The starting design was an 86-residue minibinder directed at a lipocalin-like domain-containing protein from Planctomycetales.

Target sequence: MPTNPFVGAWKLLSSEMRTSAGEVLYPLGPDCAGSLLFDVTGVLSAHLMRPNRPMFASGDIVRGTDDEIKAAYQGYVAFWAKYKFDEAKRELTYVIDGSLFPNWVCHTNLRFYEFEGNRLTFRTPPFLMAGTELVGVLIWERVS

Starting binder sequence: DEDEDEDEDKPLSFEELKKLQEEYGFKLVAMLMHGGGPYDLLRDEGLDITNPEDRKKAYKYIKENPEKFPAFKAARKAVREFRKKQ

This is the structural model for those sequences.
């Protein structure tokens, strides 16, 4: 069996949306946070967040305002999935088993990947928003 | 609305893209990045988005099949509404 270079824990360095002209948006802010775990059994678990999401002013887990709840949801991406990778193509595919956004469940996602030192970069396939071609770019750093 | 189909191909400026992201939220953009283009649906149609020659065909297929790609359908609607406000 080939060595699995993904296994371990990774921290998020950047979450980017790039235009074909090289412009960069930061959907989770430039100082985003996140954790990605890959295990040997073929499971990944991902958490990505915008830092400094407003706390619930009440301090009560069930008494957030509508705006506080929306901001908490909108600033967080969380899912776990079964993954496989293809070294020749540098492709990772995963099928989502559970997700904060329920509409992702059961869908297969494709990421192009590149390892460089302690860094792992994922790129989405390109997609078109109006006439503008965009690519998502996630940059991770190994912690274990 | 048929008159808006030609406007859907007009590129967004960077400032327009920033306003769309602010107005329609991070989740709309994240849906386009992560969930709006399910790889499995394109592969089932023989479209390989990793191949640049198939990419235009894939974009056309997504545009022609809006019920299969609800995140892209929602994004196109958001762009149309945004452009009407300008």

All structures and effects on binding described here were computed, and none was tested experimentally.

The binder's first helix laid F14, L17 and K18 against the target strand bearing L25, while L12, in the preceding loop, met target M129, A130 and T132. Its second helix ran through the middle of the site, with M31 on target F101 and with L32 and M33 on target F127. Farther along the binder, Y39 rested on target L110, and I49, R55 and Y59 lined target P125 to L128.

## Round 1: L12T and R55A

This pair was expected to reduce affinity sharply, and the starting design remained the running best. Binder L12 had packed against target M129 and A130, and binder R55 against target P126. Shorter side chains may have removed support at both places, but the variant could not be placed reliably on the target, so its contacts were unknown.

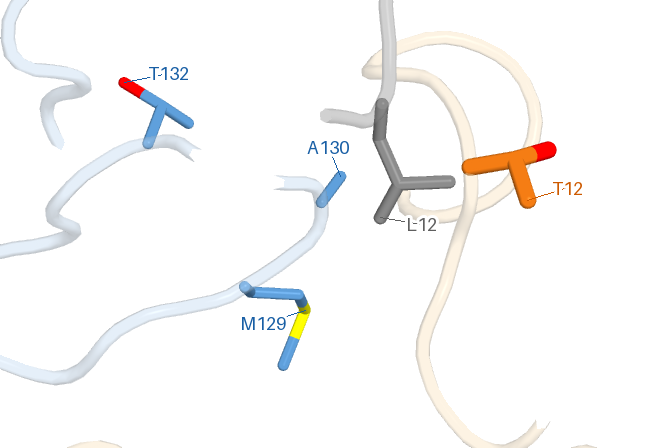
L12T near target M129, A130 and T132, with the old side chain gray, the new one orange and target residues blue. In every panel, a dashed line is a polar contact in that particular model; only those that persist from model to model count as bonds in the text.

## Round 2: M31N and G35S

Predicted binding was stronger, and both substitutions were carried forward. In the binder's second helix, N31 traded methionine's packing on target F101 for a hydrogen bond to target W104, while S35 formed a backbone hydrogen bond with target H107. Binder A30 also settled against W104. Small polar residues seemed to suit this patch, although neither was tested alone.

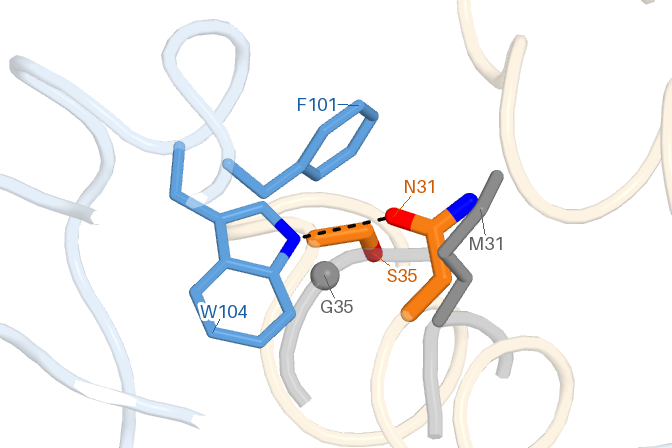
M31N and G35S with target F101 and W104.

## Round 3: N31P and S35Q

The predicted effect was negative, and the running best was kept. Both hydrogen bonds from round 2 disappeared: P31 only grazed target F101 and W104, and Q35 made little contact with target W104, N109 and R111. Proline has no side-chain hydrogen-bonding group and may also have strained the helix.

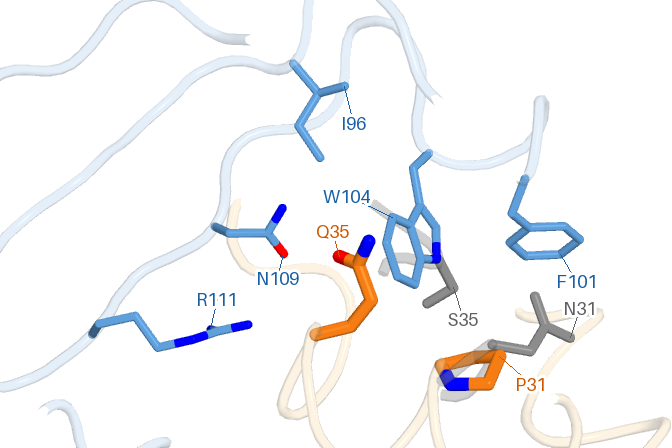
N31P and S35Q near target F101, W104, N109 and R111, with the old binder superimposed on the new pose.

## Round 4: F26P and V29F

Predicted affinity was essentially unchanged, so the pair was not adopted. At binder position 26, proline kept the contacts with target P27 and L28 and exchanged target V77 for R50 and Q74. The larger F29 reached beyond target M17 to L25, P27 and M129, but binder M33 left target F127. Gains and losses may have cancelled.

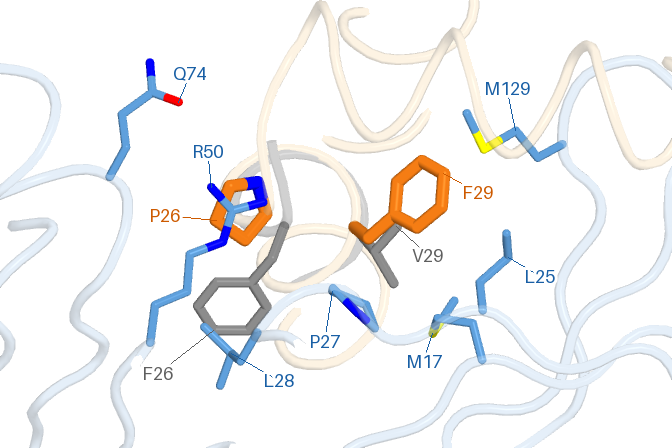
F26P and V29F among target M17, L25, P27, L28, R50, Q74 and M129.

## Round 5: K10R and F26K

These substitutions were expected to reduce affinity and were discarded. Binder position 10 stayed at the fringe, near target A130, with either side chain. K26 gave up phenylalanine's packing on target L28 and V77 and brought a positive charge close to target R50, making repulsion a plausible cause.

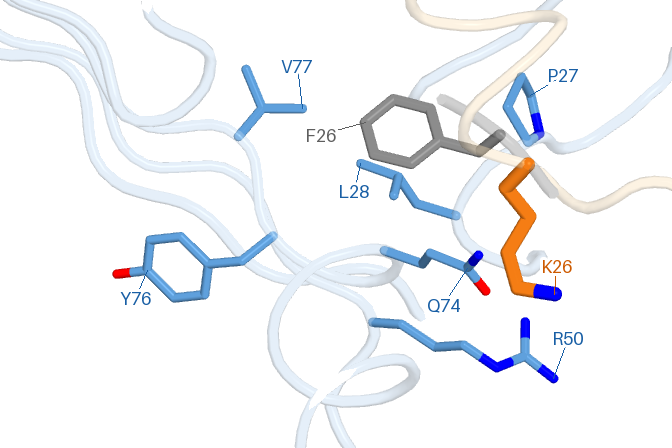
F26K beside target P27, L28, R50 and V77.

## Round 6: F14I and N31L

Predicted binding was weaker than for the running best, which stayed in place. In the binder's first helix, I14 retained target E23 and L25 but lost V24. L31 packed on target F127 and, being nonpolar, could not replace asparagine's hydrogen bond to target W104. Either loss could have contributed.

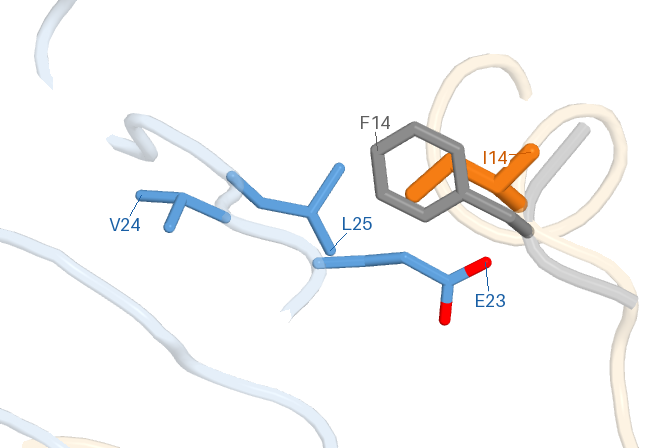
F14I against target E23, V24 and L25.

## Round 7: F14W and L32V

The predicted effect was negative, and neither substitution was retained. W14 still covered target E23, V24 and L25, and V32 still met target F127, so the direct contacts offered no clear explanation. Elsewhere, binder L20 lost target M129 and binder Y39 lost target P125, perhaps reflecting a poorer overall fit.

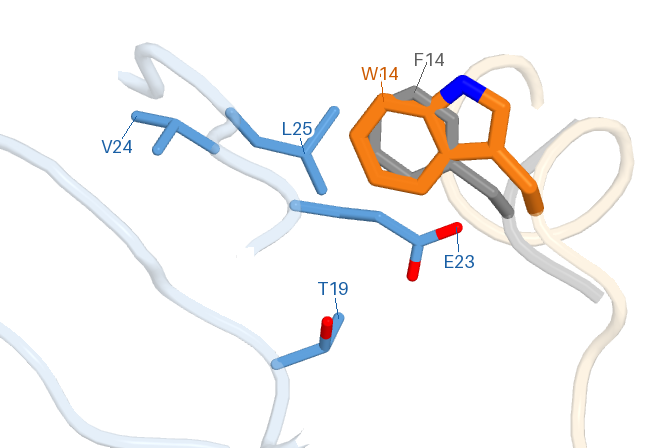
F14W with target T19, E23, V24 and L25.

## Round 8: K10I and N31E

This variant was set aside because its predicted binding was weaker. I10, like the lysine before it, scarcely reached target A130. E31 preserved the hydrogen bond to target W104 and added packing on target F101, so that bond alone did not ensure a favorable result. A charge beside these aromatic rings may have been costly to shield from water.

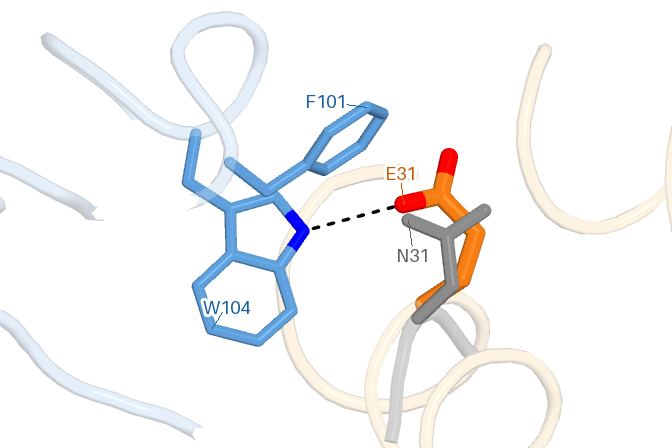
N31E beside target F101 and W104.

## Round 9: E8D and I49T

The pair was expected to enhance affinity and became part of the running best. Binder position 8 remained peripheral, just brushing target A130. In a later binder loop, T49 kept isoleucine's packing on target P126 and added a hydrogen bond to that residue's backbone. Threonine's hydroxyl offered the likelier explanation, though the substitutions were not separated and binder H34 lost a hydrogen bond to target R111.

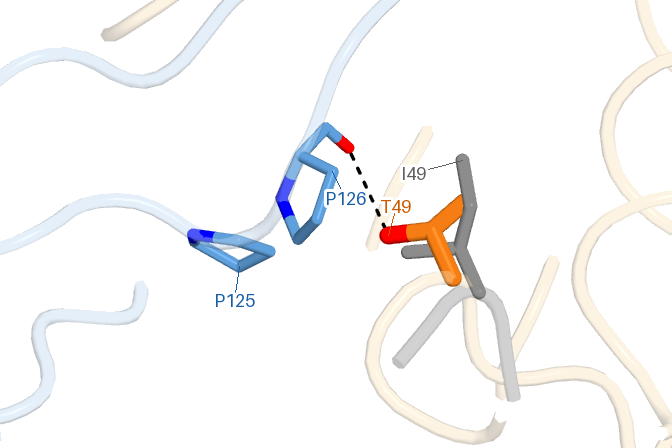
I49T next to target P125 and P126.

## Round 10: F14L and Q21R

Predicted binding weakened, leaving the running best unchanged. In the binder's first helix, L14 touched target E23 and L25 as phenylalanine had. R21 reproduced glutamine's hydrogen bond to the backbone of target Y26 and its packing on target P27. The contacts did not account for the decline.

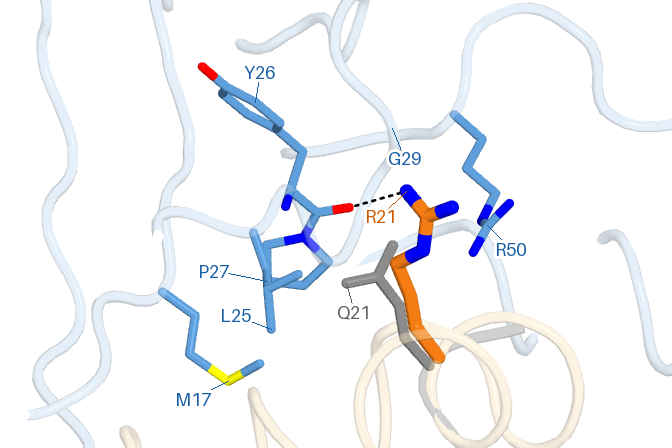
Q21R near target L25, Y26, P27 and R50.

## Round 11: L12A and H34I

The predicted effect was negative, and both substitutions were dropped. Binder H34 had nestled among target F79, Y94, W104 and N109, hydrogen bonding to Y94, whereas I34 touched only W104. A12 kept the backbone hydrogen bond to target T132 and added one to A130, but no longer packed on M129 or T132. Reduced packing at both sites probably outweighed the new bond.

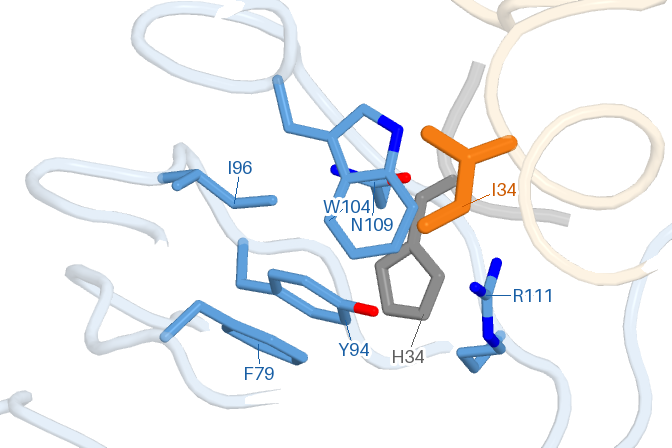
H34I among target F79, Y94, W104 and N109.

## Round 12: P11Y and H34L

Predicted binding was much weaker, and the running best stood. Like isoleucine, L34 retained only target W104, suggesting that an aliphatic side chain could not replace histidine's flat, polar ring. Y11 extended proline's contact with target G131 to T132, but neighboring binder L12 lost its packing on target M129 and T132 and its hydrogen bond to T132. That disturbance may have deepened the decline.

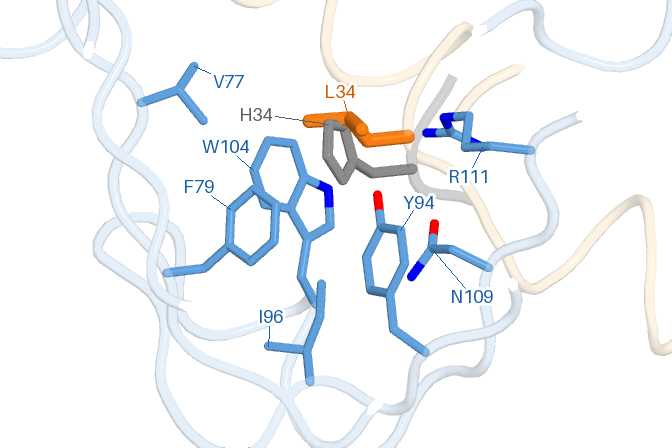
H34L among target F79, Y94, W104 and N109.

## Round 13: Y39H and R43M

These substitutions in the binder's third helix were expected to reduce affinity and were not kept. H39 still rested on target L110, and position 43 had no persistent target contact before or after. The contacts left the result unexplained, although the smaller, more polar histidine may have covered L110 less well.

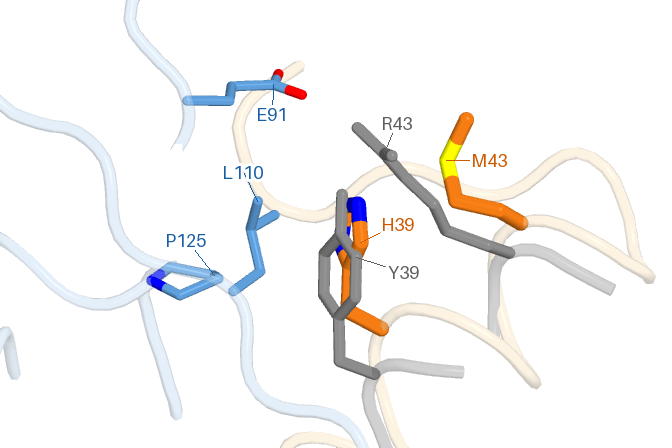
Y39H and R43M near target E91, L110 and P125.

## Round 14: P38Y and L42R

The predicted effect was positive, and this variant became the running best. Neither position, both in the binder's third helix, had previously held a lasting contact with the target. Y38 now packed on target P125 and F127 and hydrogen bonded to the backbone of target L128, while R42 formed a salt bridge with target E91. Both long side chains apparently reached complementary partners, but their separate contributions were unknown.

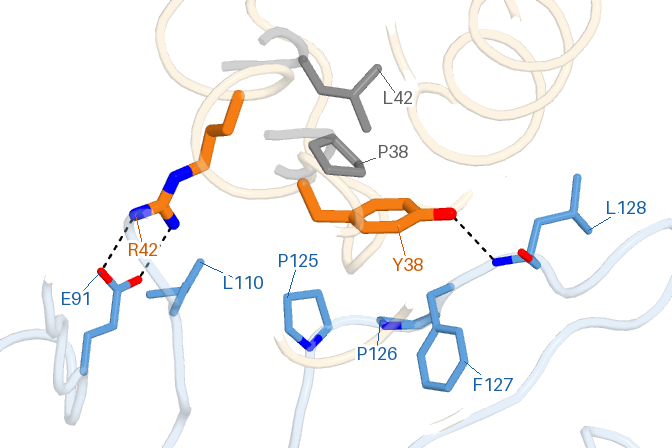
P38Y and L42R with target E91, P125, F127 and L128.

## Round 15: K18E and F26P

Predicted binding strengthened, and both substitutions were adopted. E18 packed on target L25, as lysine had. Binder P26 retained target P27 and L28 and exchanged G75 and V77 for Q74, while binder Q21 gained a hydrogen bond to the backbone of target Y26. Proline may have suited the start of the second helix. However, F26P had made no net difference alongside V29F in round 4, so it could not be credited alone.

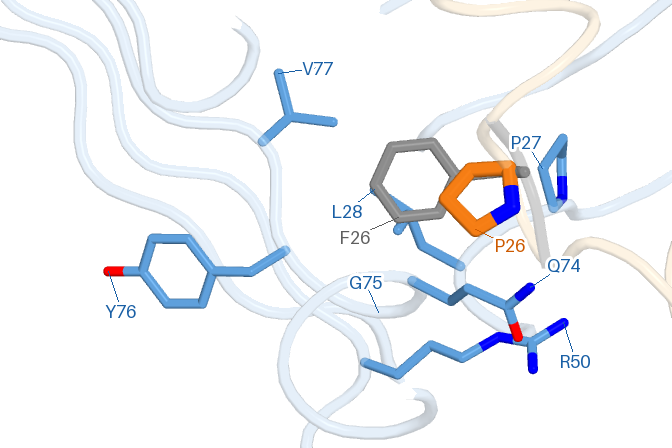
F26P with target P27, L28, Q74, G75 and V77.

## Round 16: F14D and Y39S

The pair was expected to reduce affinity and was not carried forward. D14 lost phenylalanine's packing on target V24 and L25 and placed a negative charge near target E23. S39 kept target T108 but lost T93 and L110. Charge repulsion and the removal of both rings probably acted together.

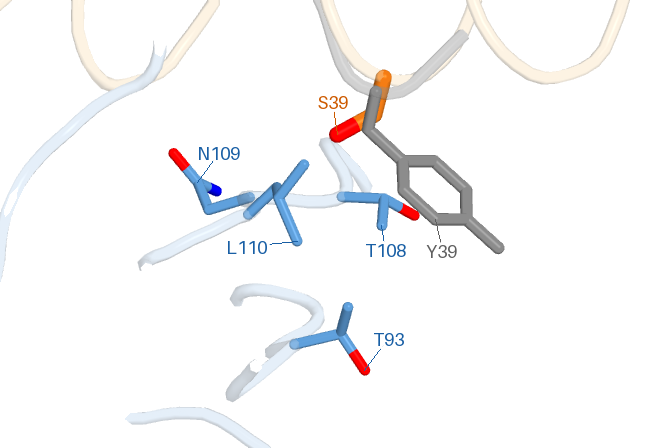
Y39S near target T93, T108 and L110.

## The final design and the target's preferences

The best design overall came from round 15 and carried E8D, K18E, F26P, M31N, G35S, P38Y, L42R and I49T. Its interface was modeled with confidence, and its predicted binding was much stronger than that of the starting design.

Final binder sequence: DEDEDEDDDKPLSFEELEKLQEEYGPKLVANLMHSGGYYDLRRDEGLDTTNPEDRKKAYKYIKENPEKFPAFKAARKAVREFRKKQ

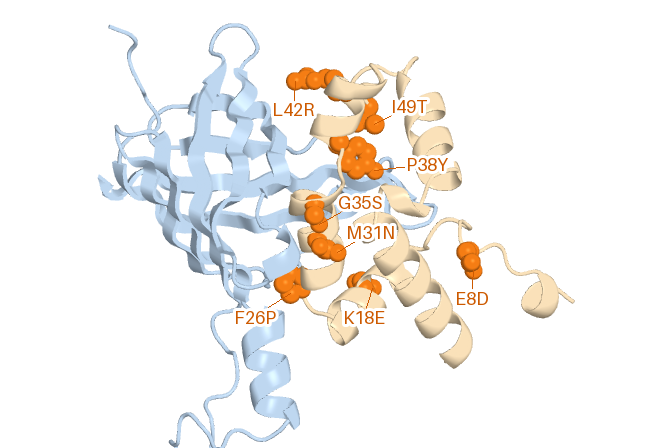
The whole final complex, with the target pale blue, the binder pale orange and side chains that differ from the start as orange spheres.

Because substitutions came in pairs, preferences at single positions remained inferences. At the center, the predictions favored histidine at binder position 34, lodged among target F79, Y94, I96, W104 and N109, with small, neutral polar residues nearby: N31 for target W104 and S35 for target H107. Binder L32 and M33 supplied nonpolar cover for target F127.

Around this core, they favored leucine at binder position 12 for target M129 and T132, phenylalanine at 14 for target E23 to L25, and tyrosine at 39 for target T93, T108 and L110. The favored design also bonded to the target backbone through Y38 and T49, paired R42 with target E91, and placed a compact proline at 26 against target P27 and L28.

The predictions disfavored variants with an aliphatic residue at binder position 34, a smaller side chain at 12 or 39, any tested replacement of F14 or N31, or a like charge beside target R50 or E23.